# Designing an antibody Fv against a Pseudomonas DUF3077 domain-containing protein

Target sequence (residues unprefixed): MLQRTIPDPPATLYTINQSVTQEEALNYASDLLRCIITTAYESGDNAEGTSRDLVFAVLHMAELAKAMVDRSLDCIVQPA

Starting Fv (heavy chain H:, light chain L:, each numbered sequentially): VH: QVQLQESGAELVRPGASVKLSCKASGYDITYYAANWVKQRPGQGLEWIGNITPQIDLVNYNQKFKDKATLTVDKSSNTAYIQLSSPTSEDSAVYYCTRMVPRRSYWGQGTTLTVSA VL: DIQLTQSPALMSASPGEKVTMTCSASSSVREIYWYQQKPRSSPKPWIYLTSNLASGVPARFSGSGSGTSYSLTISSMEAEDAATYYCQQDDLFPVTFGGGTKLELK

Modelled complex:
Amino acid sequence: MLQRTIPDPPATLYTINQSVTQEEALNYASDLLRCIITTAYESGDNAEGTSRDLVFAVLHMAELAKAMVDRSLDCIVQPA
Amino acid sequence: QVQLQESGAELVRPGASVKLSCKASGYDITYYAANWVKQRPGQGLEWIGNITPQIDLVNYNQKFKDKATLTVDKSSNTAYIQLSSPTSEDSAVYYCTRMVPRRSYWGQGTTLTVSA
Amino acid sequence: DIQLTQSPALMSASPGEKVTMTCSASSSVREIYWYQQKPRSSPKPWIYLTSNLASGVPARFSGSGSGTSYSLTISSMEAEDAATYYCQQDDLFPVTFGGGTKLELK
């Protein structure tokens, strides 16, 4: 189950290093989206009514975003 | 080239905490989740969990949440797994890996033997 | 958790035979990954995103499937193909692997 804390505003989360490559940025976004999807699935699975509907909506939006990020990664990663 | 170099084989007594390392080279570990996989002799693969370094978000397989602690030292480009209160059931090869959907990279594995 | 069931657990094939092994998921997944492992070696990425061969993998290997049913096929068995093959999913955490199919040379 997801445990949420209210984080201090971490400089690292919102500070993007200018030397970050496109691959690095997209991979990190993809990993975060996987975490969001799993968290939303667990929260939605334990919820009912409107709350359940809203959380699964977040999950579906995250899945779409991840699909686009992963497509972008595939475009820049050369096949073997 | 991307490489994951794991620490050497360990022989520990039951209950003696152990920390295994995985040094990444050829890429910045900050931007890639680090995963750990356990394989007991003659058995299959079990995902222990991963860590997303910048926010230290750890996803544990529920089976291992009271056994394993995952950390990353960004300055040394190294991921760690600490195993608490080892028993003979923890004797296994431990792999670190940078996983799919792209090409995954696997360390060579660290053999942990917990004396009987 | 999404459970992956591989069949058969153990199989043998003579050189030149076609080999097919399966990976069944307990719920629908988007993609399956395959690994080859030989004794005393780490798993080697073999097939990614269901059907793409990893670098260095011979063209006699192929992967296919969708939903809950996936397979790995060797069009013509070679001695070097004897190994254990694992499937893997990462649609939802925890990441899970199948129990493996051990392929032996007959």

All structures and outcomes here are computed predictions about the binding interface, not measurements.

## CDR-H2 and CDR-H3

Trial 1 makes three replacements: H:Asn59 to Leu, H:Pro101 to Arg and H:Arg103 to Phe. Together they are expected to strengthen the complex. Where the proline only brushed the target's Asp70, H:Arg101 forms salt bridges with Asp70 and Asp74. H:Leu59 rests against Cys35 and Thr38, improving on a glancing contact, while H:Phe103 just reaches Gln78. The pose shifts, and H:Arg98 pairs with Glu23. Charge matching probably helps, though no replacement is isolated here. All three carry forward in the best design so far.

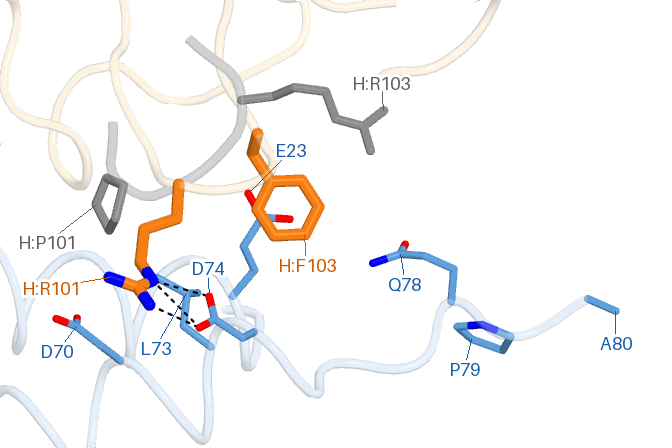
H:Pro101 to Arg and H:Arg103 to Phe near Glu23, Asp70, Asp74 and Gln78, with old side chains gray, new ones orange and target residues blue. Throughout, dashed lines are the polar contacts of just the one model drawn; a bond that most other predictions lack is treated as absent in the text.

Trial 2 changes H:Gln54 to Leu. Predicted affinity is far lower than for the best design so far. Glutamine lay against Tyr28, and the variant cannot be placed reliably. Leucine could plausibly suit an aromatic neighbour, so that contact does not explain the loss.

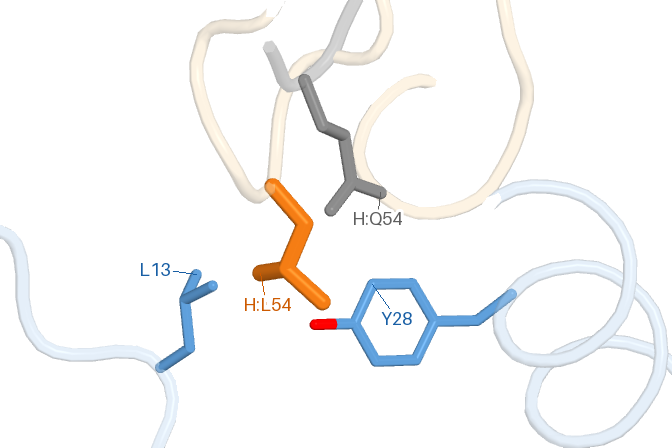
H:Gln54 to Leu beside Leu13 and Tyr28.

Trial 3 returns H:Arg101 to Pro. In silico, affinity declines steeply. No dependable pose emerges, and proline has no charge to offer Asp70 and Asp74. This single reversal suggests that the arginine is central to the current interface.

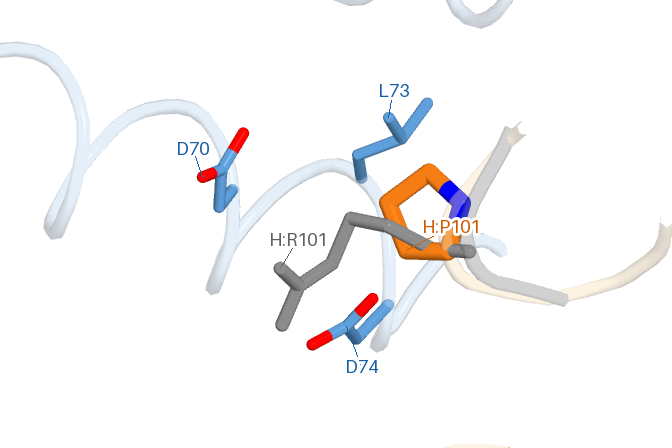
H:Arg101 to Pro, laid onto the earlier design's pose, with Asp70, Leu73 and Asp74.

## The CDR-H1 tyrosines

Trial 4 changes H:Tyr31 to His, which is expected to weaken the complex greatly. The tyrosine nestled among Val20, Glu24 and Tyr28, its backbone hydrogen-bonded to Asn27. The variant's placement is uncertain; a smaller, more polar ring may cover this patch poorly.

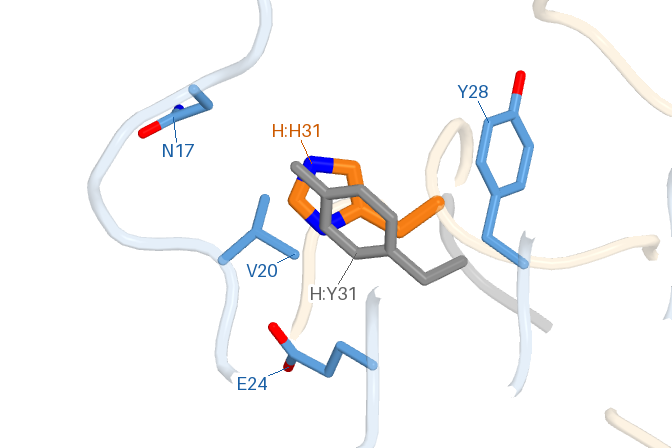
H:Tyr31 to His among Asn17, Val20, Glu24 and Tyr28.

Trial 5 changes H:Tyr32 to His. Predicted affinity is much lower. This tyrosine hydrogen-bonded to Glu23 and leaned on Glu24 and Asn27. The variant yields no trustworthy pose, perhaps because histidine is too short to do both jobs.

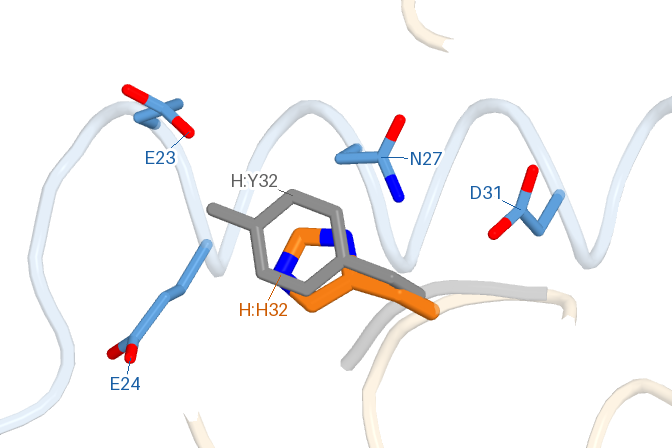
H:Tyr32 to His, laid onto the earlier design's pose, near Glu23, Glu24 and Asn27.

## CDR-H3 and the surrounding loops

Trial 6 combines H:Asp28 to Gly, H:Phe103 to Trp and L:Phe93 to Tyr. Computed affinity falls sharply. L:Tyr93 keeps the old contact with Arg34, adds a hydrogen bond to it, and reaches Cys35 and Thr38. However, H:Gly28 loses a faint contact with Glu24, H:Trp103 only grazes Glu23, and the salt bridge from H:Arg98 to Glu23 disappears, as does the backbone hydrogen bond between L:Asp91 and Arg34. Local gains can hide costs elsewhere.

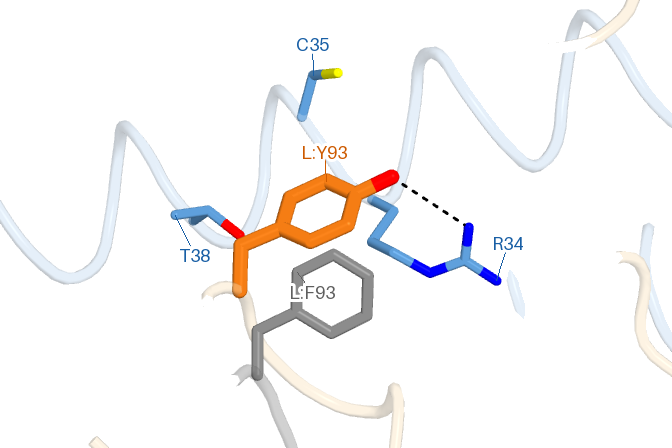
L:Phe93 to Tyr beside Arg34, Cys35 and Thr38.

Trial 7 changes H:Phe103 to Leu, and is expected to leave the complex far weaker. No reliable pose is found. The phenylalanine only skimmed Gln78, which hardly accounts for so large an effect; its ring might help shape the loop.

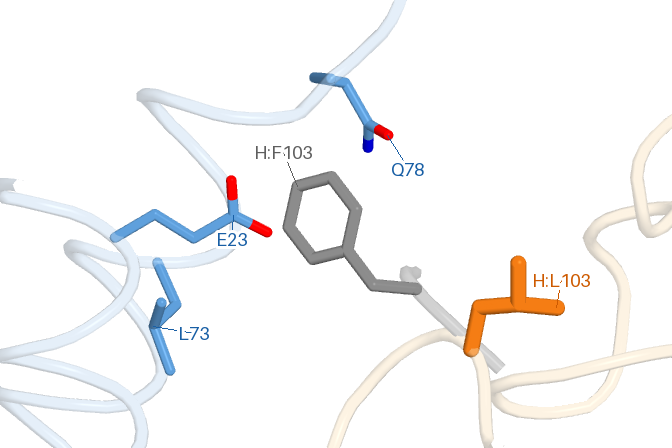
H:Phe103 to Leu near Glu23, Leu73 and Gln78.

Trial 8 changes H:Val100 to His. Predicted affinity is similar to that of the best design so far. Valine sat against Asn27, whereas histidine lightly touches Asn27 and Leu73. In a shifted pose, H:Phe103 gains Val77 and L:Leu92 gains Tyr41, while H:Arg98 loses Glu23. These changes may roughly cancel, and valine stays.

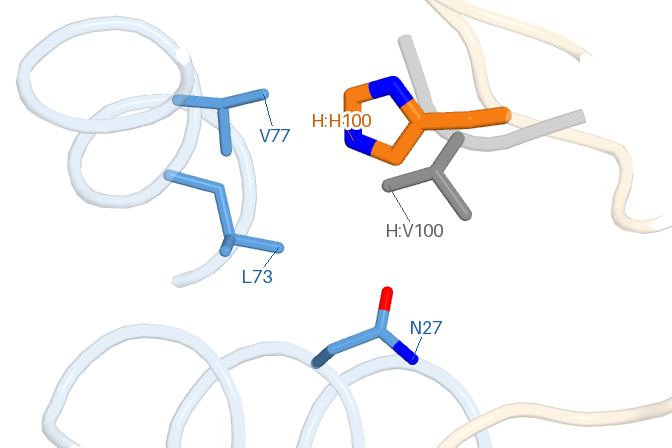
H:Val100 to His with Asn27, Leu73 and Val77.

Trial 9 combines H:Asp28 to Asn, H:Leu59 to Met and H:Phe103 to Ile. In silico, affinity drops markedly. The first two keep their predecessors' contacts, but isoleucine makes no lasting contact with the target. The pose moves, and Glu23 loses its bonds to H:Tyr32 and H:Arg98. Trial 7 makes the missing phenylalanine a suspect, without proving it responsible.

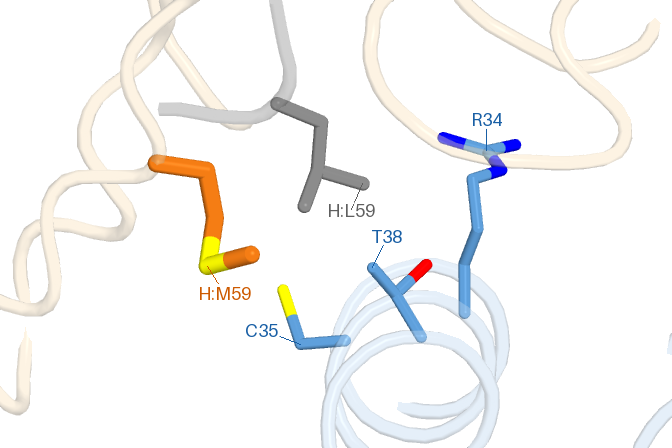
H:Leu59 to Met beside Arg34, Cys35 and Thr38.

Trial 10 combines H:Ala33 to Pro, H:Gln54 to Tyr and H:Phe103 to Arg. A much weaker complex is expected, and its geometry is uncertain. The alanine's backbone hydrogen-bonded to Asp31, and proline lacks the amide hydrogen to donate such a bond. Yet the other two positions already proved sensitive, so the cause cannot be assigned.

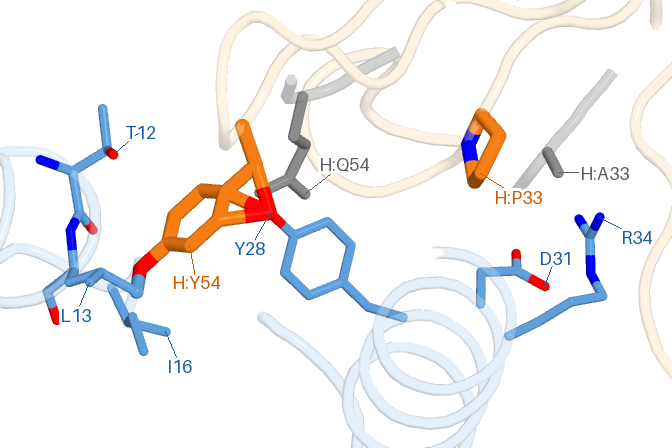
H:Gln54 to Tyr and H:Ala33 to Pro near Leu13, Tyr28 and Asp31.

Trial 11 changes H:Val100 to Lys. Predicted affinity is higher. In place of valine's contact with Asn27, lysine forms a salt bridge with Asp31, hydrogen-bonds to Ser30 and lies along Leu73. H:Ala33 also settles against Asp31. Length and a firm positive charge, which valine and histidine lack, seem to outweigh any repulsion from nearby Lys66. This variant becomes the best design so far.

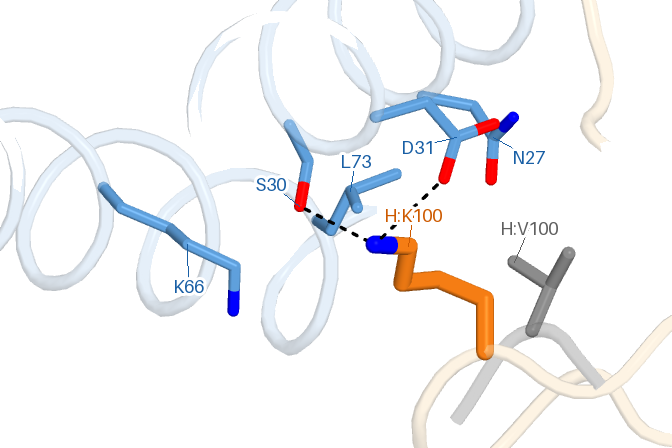
H:Val100 to Lys among Asn27, Ser30, Asp31, Lys66 and Leu73.

## CDR-H1 with CDR-H2, CDR-H3 and the light chain

Trial 12 combines H:Tyr31 to Arg, H:Ile55 to Leu and H:Leu57 to Met. Computed affinity declines. Arginine gains a salt bridge with Glu24 but gives up Val20 and Tyr28. H:Leu55 extends from Leu32 to Tyr28 and Asp31, and H:Met57 stays on Cys35, while H:Ala33 loses its hold on Asp31. The new charge pair apparently cannot offset the lost contacts.

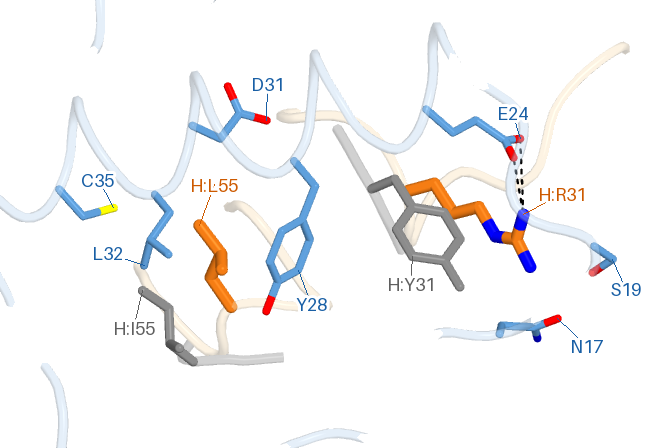
H:Tyr31 to Arg and H:Ile55 to Leu near Glu24, Tyr28, Asp31 and Leu32.

Trial 13 combines H:Tyr31 to Phe, H:Tyr32 to Leu and H:Lys100 to His. These are expected to weaken the complex severely. No pose is dependable. Leucine cannot supply the side-chain hydrogen bond to Glu23, and mostly neutral histidine is a poorer partner for Asp31. Whether H:Phe31 alone would be tolerated remains open.

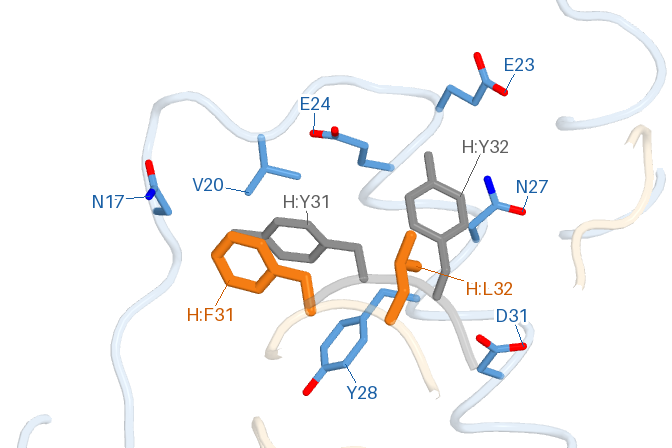
H:Tyr31 to Phe and H:Tyr32 to Leu with Val20, Glu23, Glu24, Asn27 and Tyr28.

Trial 14 combines H:Tyr31 to Leu, L:Leu49 to Phe and L:Asp91 to Asn. Predicted affinity is far lower. H:Leu31 keeps Glu24 and the backbone bond to Asn27 but, like arginine, misses Val20 and Tyr28. L:Phe49 remains marginal at Asp74, and L:Asn91 loses the backbone hydrogen bond to Arg34. Either chain's losses could contribute.

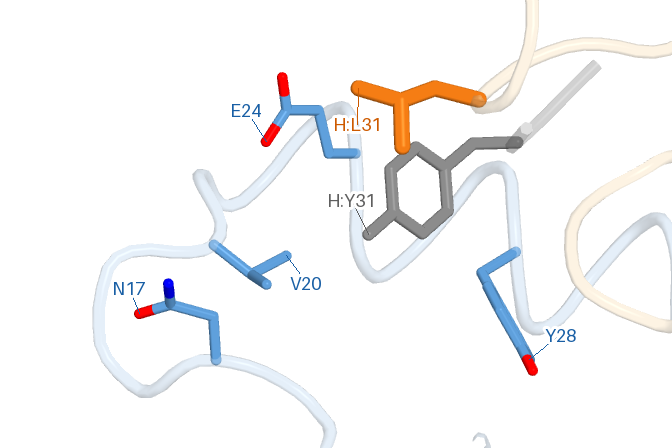
H:Tyr31 to Leu near Asn17, Val20, Glu24 and Tyr28.

Trial 15 combines H:Tyr31 to Ile, H:Tyr32 to Thr and L:Phe93 to Asp. In silico, affinity falls a long way. The variant has no credible placement. Short, branched side chains probably cannot span the tyrosines' surface from Val20 to Tyr28, and the ring resting on Arg34 is gone too, although aspartate could in principle pair with that arginine.

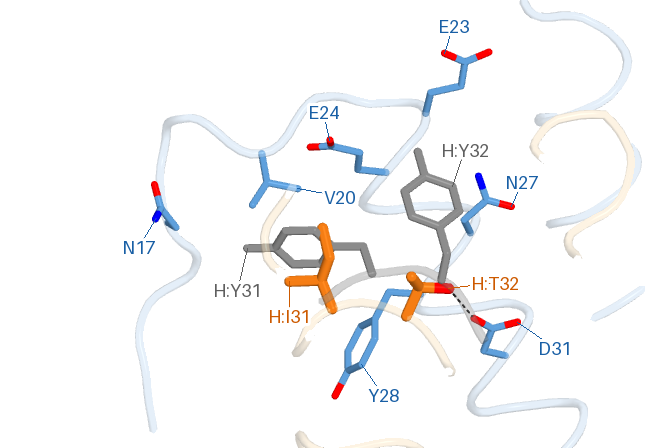
H:Tyr31 to Ile and H:Tyr32 to Thr near Val20, Glu23, Glu24, Asn27 and Tyr28.

## The central loops: CDR-H3, CDR-L3 and their neighbours

Trial 16 combines H:Lys100 to Leu, H:Arg101 to Trp and L:Phe93 to Asn. The complex is expected to be much weaker. Its pose is unresolved, but the uncharged replacements cannot form the salt bridges with Asp31, Asp70 and Asp74. Hydrophobic bulk seems a poor substitute, though losing the ring beside Arg34 may also matter.

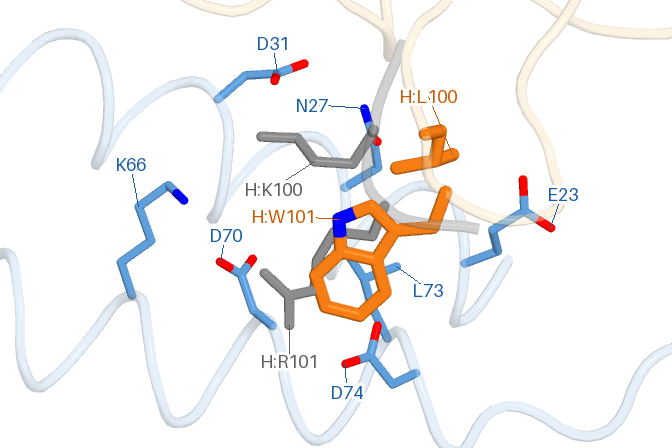
H:Lys100 to Leu and H:Arg101 to Trp, laid onto the earlier design's pose, with Asp31, Asp70, Leu73 and Asp74.

Trial 17 combines H:Asp28 to Ser, H:Leu59 to Asn and H:Phe103 to Arg. Predicted affinity is lower. Serine removes a like charge near Glu24, but H:Asn59 leaves Cys35 and Thr38 for Arg4. H:Phe103, which in the best design so far sits against Glu23, Leu73 and Gln78, gives way to an arginine touching Ala80. H:Arg98 again loses Glu23. These losses plausibly outweigh the relieved repulsion.

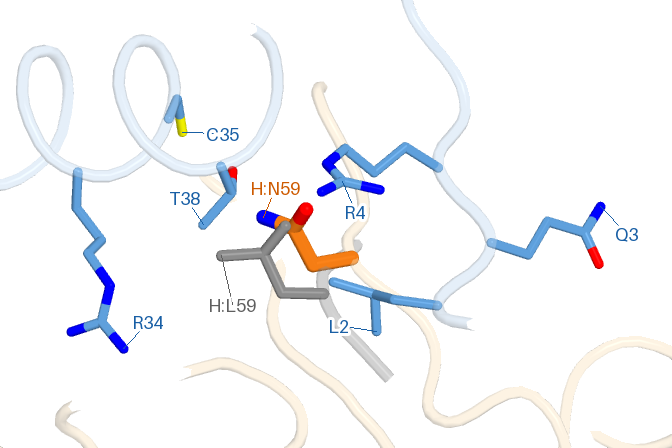
H:Leu59 to Asn with Arg4, Arg34, Cys35 and Thr38.

## What the target wants

The overall best is the design from trial 11, carrying H:Leu59, H:Lys100, H:Arg101 and H:Phe103. It is predicted to bind far better than the starting Fv, with a confidently modelled interface.

Final sequence: VH: QVQLQESGAELVRPGASVKLSCKASGYDITYYAANWVKQRPGQGLEWIGNITPQIDLVLYNQKFKDKATLTVDKSSNTAYIQLSSPTSEDSAVYYCTRMKRRFSYWGQGTTLTVSA VL: DIQLTQSPALMSASPGEKVTMTCSASSSVREIYWYQQKPRSSPKPWIYLTSNLASGVPARFSGSGSGTSYSLTISSMEAEDAATYYCQQDDLFPVTFGGGTKLELK

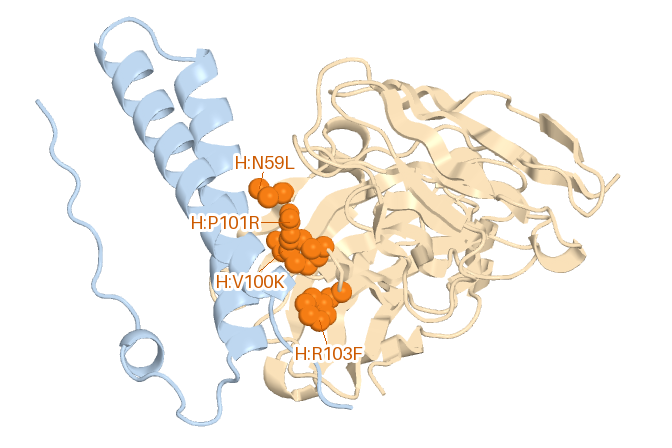
The whole final complex, target pale blue and binder pale orange, with side chains that differ from the start as orange spheres.

The predictions favor long, positively charged CDR-H3 side chains facing the target's acidic residues: H:Arg98 at Glu23, H:Lys100 at Asp31, and H:Arg101 at Asp70 and Asp74. They also favor tyrosine at H:31, covering Val20, Glu24 and Tyr28, and at H:32, bonding to Glu23. H:Phe103 and H:Gln54 are worth keeping, though the reasons are less clear.

Less directly supported are hydrophobic side chains at H:55, H:57 and H:59 along Leu32, Cys35 and Thr38, a ring at L:93 against Arg34, and the backbone hydrogen bonds of H:Ala33, L:Asp90 and L:Asp91.

The computed outcomes argue against neutralizing H:100 or H:101, shrinking the interface's aromatic residues, or accepting a new contact that costs established ones nearby.